Side-chain substitutions in a minibinder for an XRE family transcriptional regulator

The starting design is a helical minibinder of 78 residues, modelled against an XRE family transcriptional regulator from Conexibacter. The target sequence may represent just one domain of that protein.

Target: MPDATPFLRALGRALRERREELGLTQEAVSLRTGVPQRRIWELEAGIGNPTARTLLRLVSGLDMPCSELFTRAERIAALPGAATADGD

Starting design: SEDEFLSALAANPRHVNLFAASIIRHAREAMESGKGGKISKKAYKRIVRMARKAQKNADDPEKAKKDLKELFKFLDEQ

Modelled complex:
């Protein structure tokens, strides 16, 4: 049975998309935002539940309004075939 | 600010529903396998209750925002 990508995983992919659009490494984002690089890696991989504070720091450092993060995540979560649990 | 983040999430009922469902899934995985941090069965049940309350109120942005704020506060404590 196909499922939408879990929304938290989609949020992580949305963060990765924006980071890559800006040409930034996870380390560069870490330096800009104060978010530890390991935490950025975890969120982009959809591991663990985020805090609001961490998400806010990341969207600010990625020059992206919160509404755009959620819009990107909704698009990604709606993709068919993302129902596999790989990496979850 | 946290208030702006919560307001943006709460503004769209579809986003509230999807976010809450994903929190429940991740909490279940944490309870069952320890992936993403171990949580107790009691904490899991409370997370489910709080997330479902937000879903029930998804069409009322002010209520959903309050519910999401409480959910995030609890998640931070785990």
């Amino acid at each position: 049975m196909p499922d939408a990508t879990p929304f938290l995983r989609a949020l992580g992919r949305a963060l990765r998309e924006r980071r890559e659009e800006l040409g930034l490494t996870q380390e560069a984002v870490s330096l800009r935002t104060g978010v530890p690089q390991r935490r950025i890696w975890e969120l982009e991989a959809g591991i663990g539940n985020p805090t609001a504070r961490t998400l806010l720091r990341l969207v600010s450092g990625l020059d992206m309004p919160c509404s755009e993060l959620f819009t990107r995540a909704e698009r990604i979560a709606a993709l068919p075939g993302a129902a596999t649990a790989d990496g979850d | 600010s946290e208030d702006e983040f919560l307001s943006a999430l709460a503004a769209n009922p579809r986003h509230v529903n999807l976010f809450a469902a994903s929190i429940i899934r991740h909490a279940r995985e944490a309870m069952e396998s320890g992936k993403g941090g171990k949580i107790s069965k009691k904490a899991y049940k409370r997370i489910v209750r709080m997330a479902r309350k937000a879903q029930k109120n998804a069409d009322d942005p002010e209520k959903a925002k309050k519910d999401l704020k409480e959910l995030f506060k609890f998640l931070d404590e785990q």

On the binder's first helix, F5, A8 and L9 cover a largely hydrophobic patch formed by target residues A52, L55, L56, C66 and F70. The second helix runs from the target's E74, past F7 and L8, to the loop containing G48 and N49. From the fourth helix, F72, L75 and D76 reach the target's N49, T51 and A52. All structures and outcomes here come from computation, and none has been measured in the laboratory.

Each design makes one substitution in the current lead, the best design so far, and is compared with it. The starting design is the first lead.

With L18→T, the binder is predicted to bind more weakly. L18, on the second helix, lies against the target's F7, whereas the threonine design has no reliable modelled placement. A shorter, more polar side chain probably covers the aromatic ring less well. The lead is unchanged.

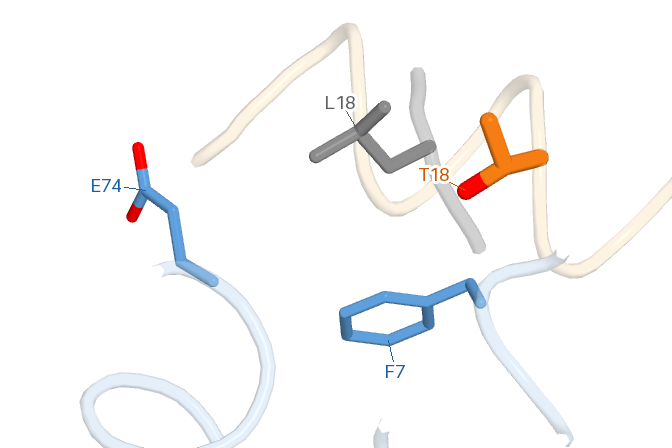
L18→T near target F7 and E74, with the old side chain in gray, the new one in orange and target residues in blue. Each close-up shows one of several predicted models, with close polar atoms joined by dashes; the text goes by what most predictions agree on, which may be fewer bonds.

L18→S also reduces predicted binding. Again the binder's position is uncertain, so serine's contacts cannot be read. Both small hydroxyl residues remove nonpolar surface, which suggests that F7 needs a hydrophobic partner here. Leucine stays.

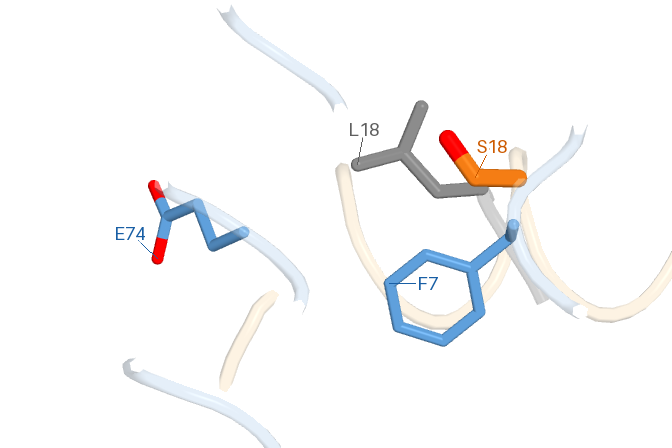
L18→S near target F7 and E74.

E2→P leaves predicted binding essentially unchanged. Glutamate at the start of the first helix only grazes the target's A52 and L56, while proline rests against L56. Proline is often tolerated in a helix's first turn, but this peripheral contact seems to add little and the substitution is not kept.

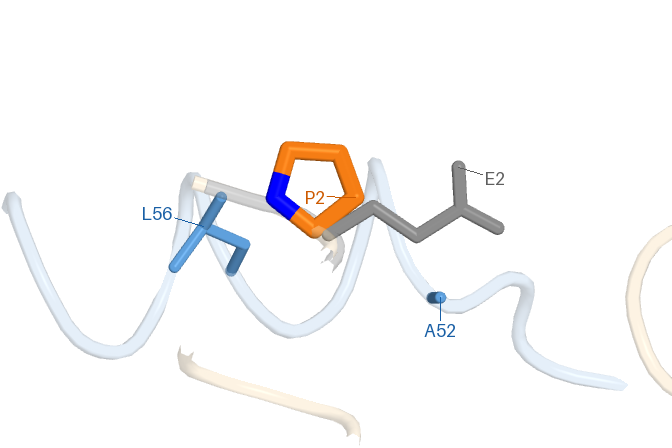
E2→P beside target A52 and L56.

The modelled interaction gets much weaker with F5→K. Phenylalanine sits among the target's A52, L55, L56, C66 and F70, and with lysine no dependable arrangement of the complex emerges. The likely cause is the cost of burying a charge in a nonpolar pocket. The lead keeps F5.

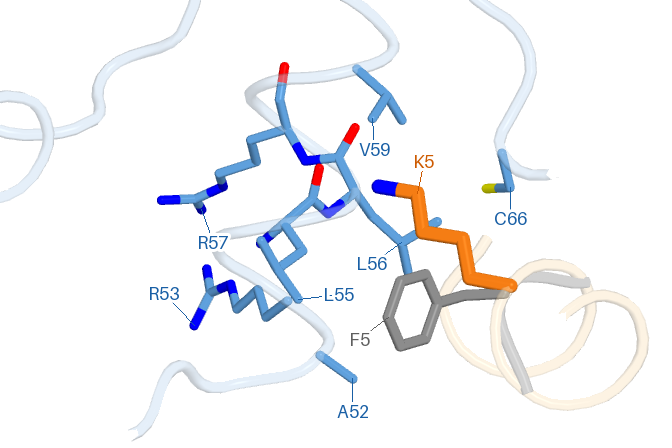
F5→K laid onto the lead's pose, with target A52, R53, L55, L56, R57, V59 and C66.

A27→S improves predicted binding. Alanine on the second helix only brushes the target's N49, but serine forms a hydrogen bond with it. The hydroxyl appears to satisfy a polar loop residue while adding little bulk. This design becomes the current lead.

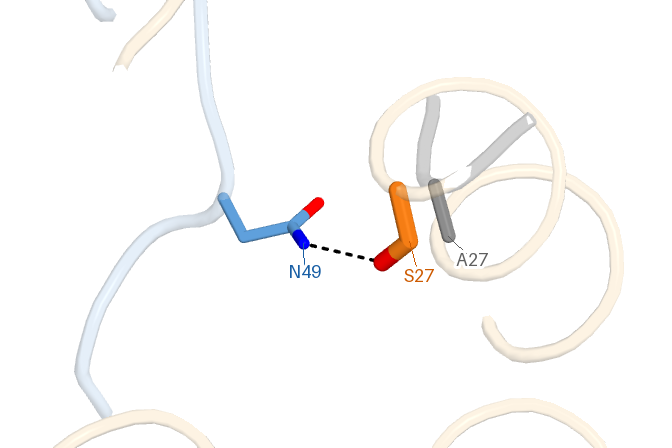
A27→S beside target N49.

The H15→R design is predicted to bind more tightly. Histidine contacts the target's F7 and F70 and hydrogen-bonds to E74. Arginine keeps both aromatic neighbours and forms a salt bridge with E74, while the binder's R14 loses its own bridge to that residue. Position 15 may be the better source of positive charge because its side chain can also lie along the rings. R15 is carried forward.

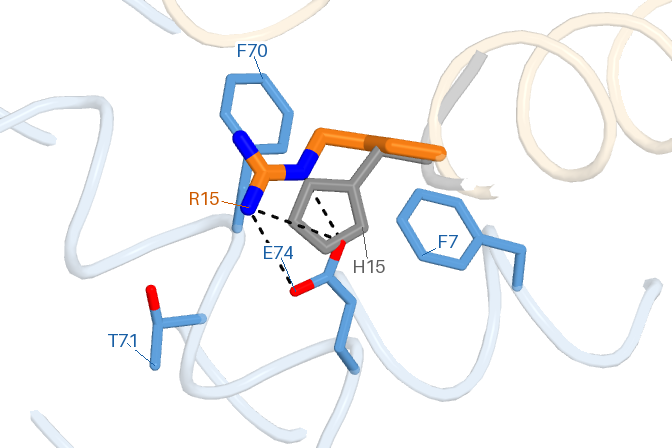
H15→R among target F7, F70, T71 and E74.

For L9→W, predicted binding is reduced. Leucine on the first helix touches only the target's F70, whereas tryptophan also reaches F7, L11 and L55. However, the binder's A8 loses contact with target C66, so the bulky ring may be shifting the helix. Touching more residues need not mean a better fit, and L9 is retained.

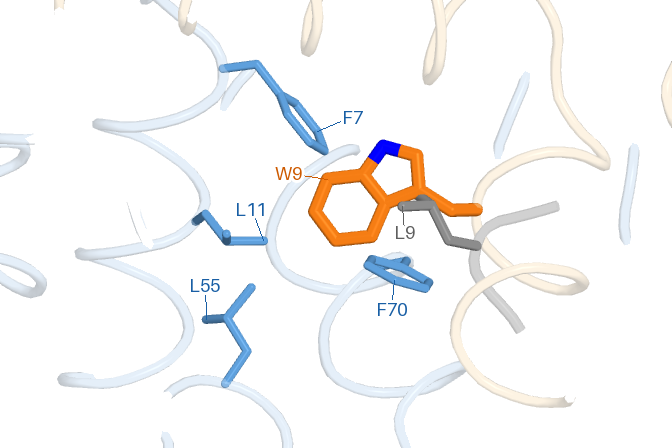
L9→W among target F7, L11, L55 and F70.

F5→Y is predicted to bind much more weakly. Tyrosine meets the same target residues as phenylalanine, so the contacts alone do not explain the loss. Its hydroxyl may crowd the pocket or be buried without a partner. The substitution is dropped.

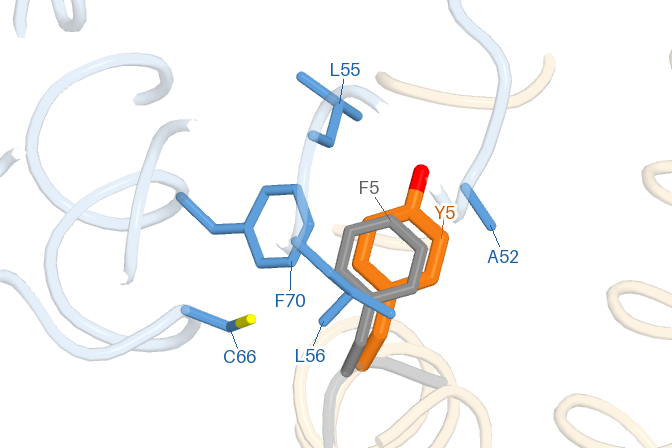
F5→Y among target A52, L55, L56, C66 and F70.

With F5→L, the modelled interaction gets much stronger. Leucine keeps the same pocket neighbours, and nearby binder residues gain contacts: E4 touches the target's C66 and hydrogen-bonds to its backbone, and A8 reaches S67. A smaller hydrophobic side chain plausibly lets the first helix settle closer. Taken with lysine and tyrosine, this points to a pocket that prefers compact, nonpolar occupants. The leucine design takes over as the current lead.

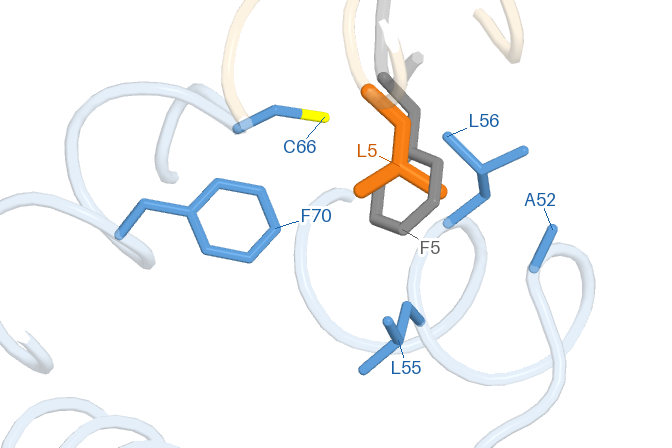
F5→L among target A52, L55, L56, C66 and F70.

Predicted binding improves with H26→N. In the lead, this second-helix histidine lies against the target's L8, G46 and G48 and hydrogen-bonds to the backbone of both glycines. Asparagine preserves those bonds and the packing with L8 and G48, although the binder's E4 loses its hydrogen bond to C66. No new contact accounts for the gain, but the smaller amide may fit the loop more comfortably. N26 joins the lead.

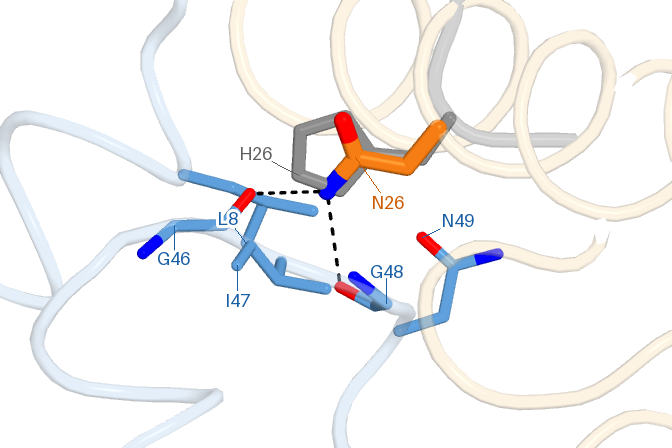
H26→N beside target L8, G46, I47, G48 and N49.

S22→Q greatly reduces predicted binding. Serine, midway along the second helix, nestles against the target's F7 and L8 and hydrogen-bonds to their backbone. Glutamine retains only a contact with L8. The binder's F19 gains target P50, but I23 and N26 lose L8, and R25 loses P6. The longer side chain seems to push the helix away from this segment, and it is not adopted.

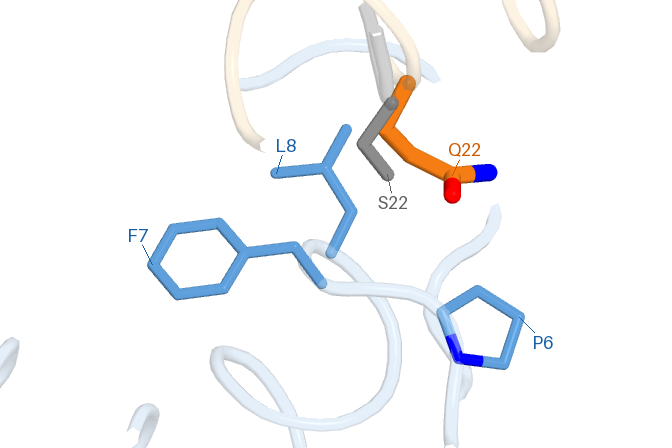
S22→Q beside target P6, F7 and L8.

D67→A makes no appreciable difference to predicted binding. Neither residue at this fourth-helix position has a lasting contact with the target, which probably explains the indifference. The lead keeps aspartate.

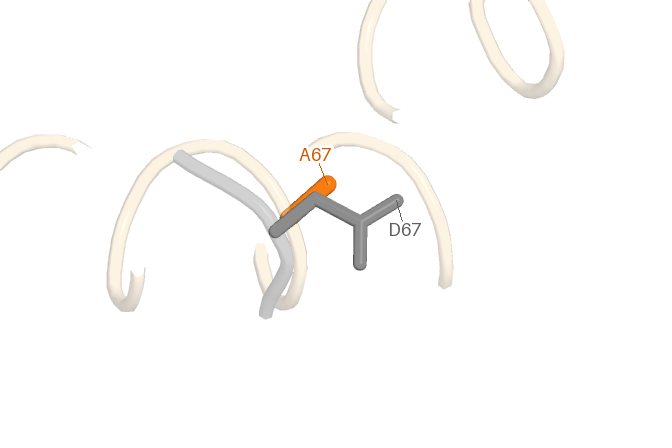
D67→A, with no target residue close enough to be drawn.

The N26→Y design is predicted to bind far more weakly. Tyrosine lies against the target's L8, G46 and G48 and hydrogen-bonds to the backbone of R9 and G46, but gives up asparagine's bond to G48. The large ring may be a poor match for the loop despite its new partner. Asparagine remains.

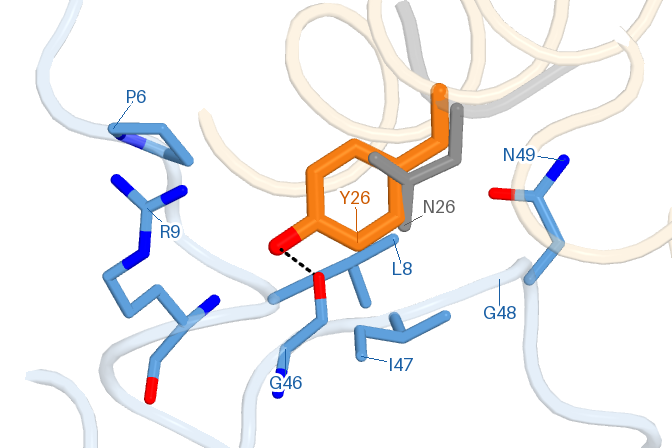
N26→Y with target P6, L8, R9, G46, I47, G48 and N49.

With S22→G, predicted binding is about the same. Glycine loses serine's hydrogen bonds and only skims the target's L8 and N49. Elsewhere in the binder, I23 loses L8 and E4 regains its bond to the C66 backbone. Set beside glutamine, this suggests that small size matters more here than hydrogen bonding. With no clear gain, the lead retains serine.

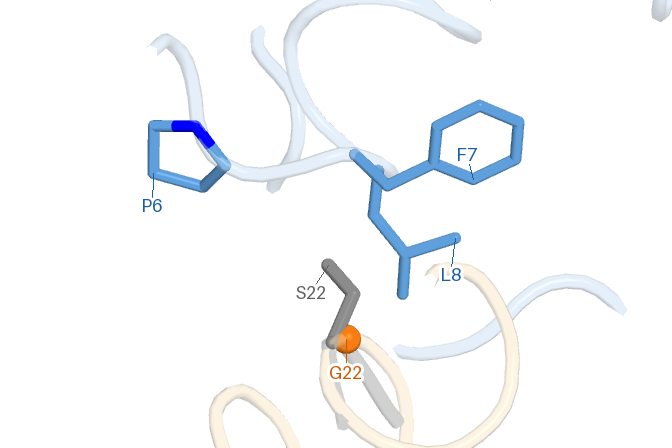
S22→G beside target P6, F7 and L8.

R28→K leaves the modelled interaction much as it was. It preserves the positive charge at a second-helix position where neither side chain consistently reaches the target. R28 stays.

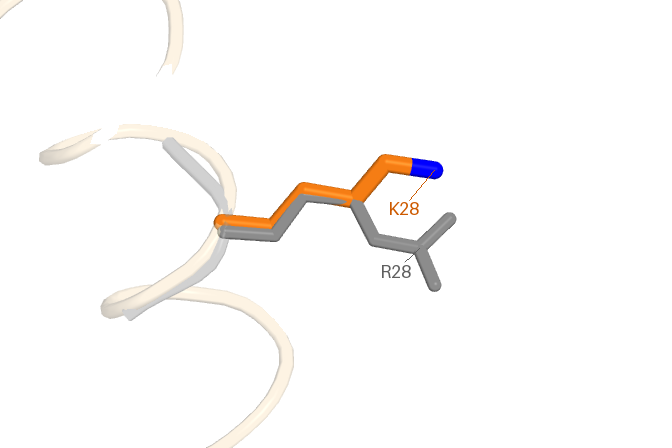
R28→K, with no target residue close enough to be drawn.

Predicted binding holds steady with E4→D. Glutamate on the first helix rests against the target's C66, and the shorter aspartate hardly reaches it. That contact appears to contribute little, and the lead is unchanged.

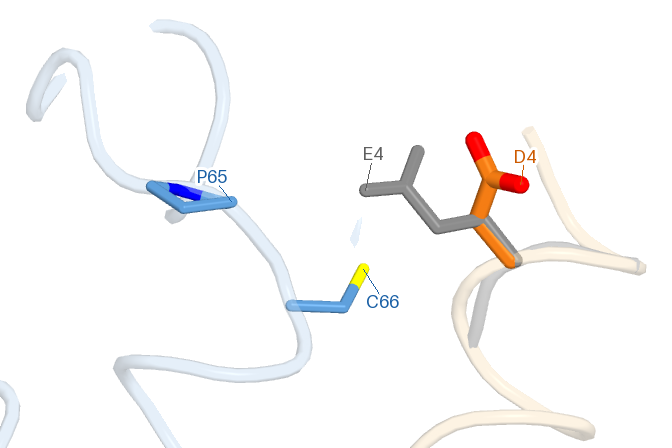
E4→D near target P65 and C66.

N26→F makes the modelled interaction much weaker. Phenylalanine contacts the target's L8, G46 and G48, but its side chain cannot make asparagine's hydrogen bonds. The binder's E4 recovers its bond to C66, evidently without compensating. As with tyrosine, a bulky ring seems unsuited to a loop that offers backbone partners. The substitution is set aside.

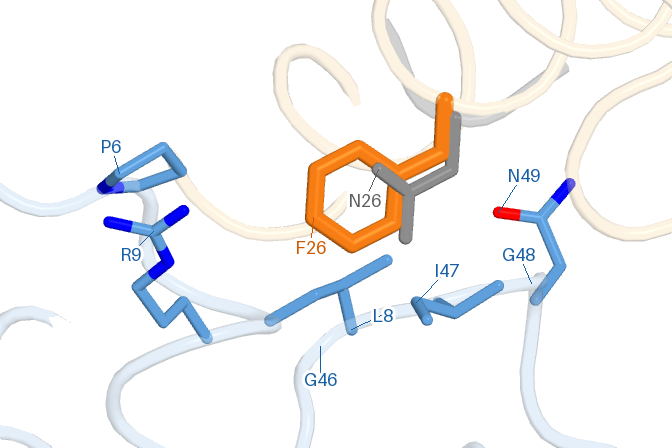
N26→F with target P6, L8, R9, G46, I47, G48 and N49.

The best design overall combines F5→L, H15→R, H26→N and A27→S. It is predicted to bind much more tightly than the starting design, and its interface is modelled with confidence.

Final design: SEDELLSALAANPRRVNLFAASIIRNSREAMESGKGGKISKKAYKRIVRMARKAQKNADDPEKAKKDLKELFKFLDEQ

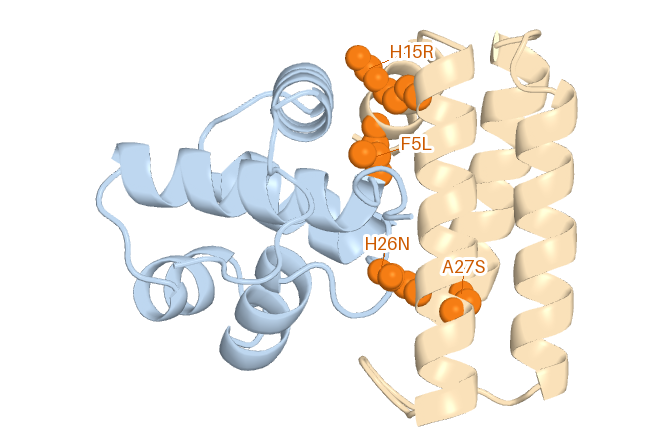
The final complex, with the target in pale blue, the binder in pale orange and side chains that differ from the start as orange spheres.

Against this target, the predictions favor a binder with well-fitted hydrophobic side chains and a few short polar ones. Leucine at binder position 5 suits the pocket formed by target A52, L55, L56, C66 and F70, with leucine at 9 against F70 and at 18 against F7. Arginine at 15 pairs with E74. Position 22 is best kept small beside F7 and L8, while asparagine at 26 and serine at 27 supply hydrogen bonds to the G46 to N49 loop. Binder F19, I23, R25, F72 and L75 also line the interface, though their importance is untested.

The predictions disfavor lysine or tyrosine at binder position 5, tryptophan at 9, small polar residues at 18, glutamine at 22, and phenylalanine or tyrosine at 26. The substitutions tried at 2, 4, 28 and 67, at the edge of the interface or outside it, leave predicted binding about the same.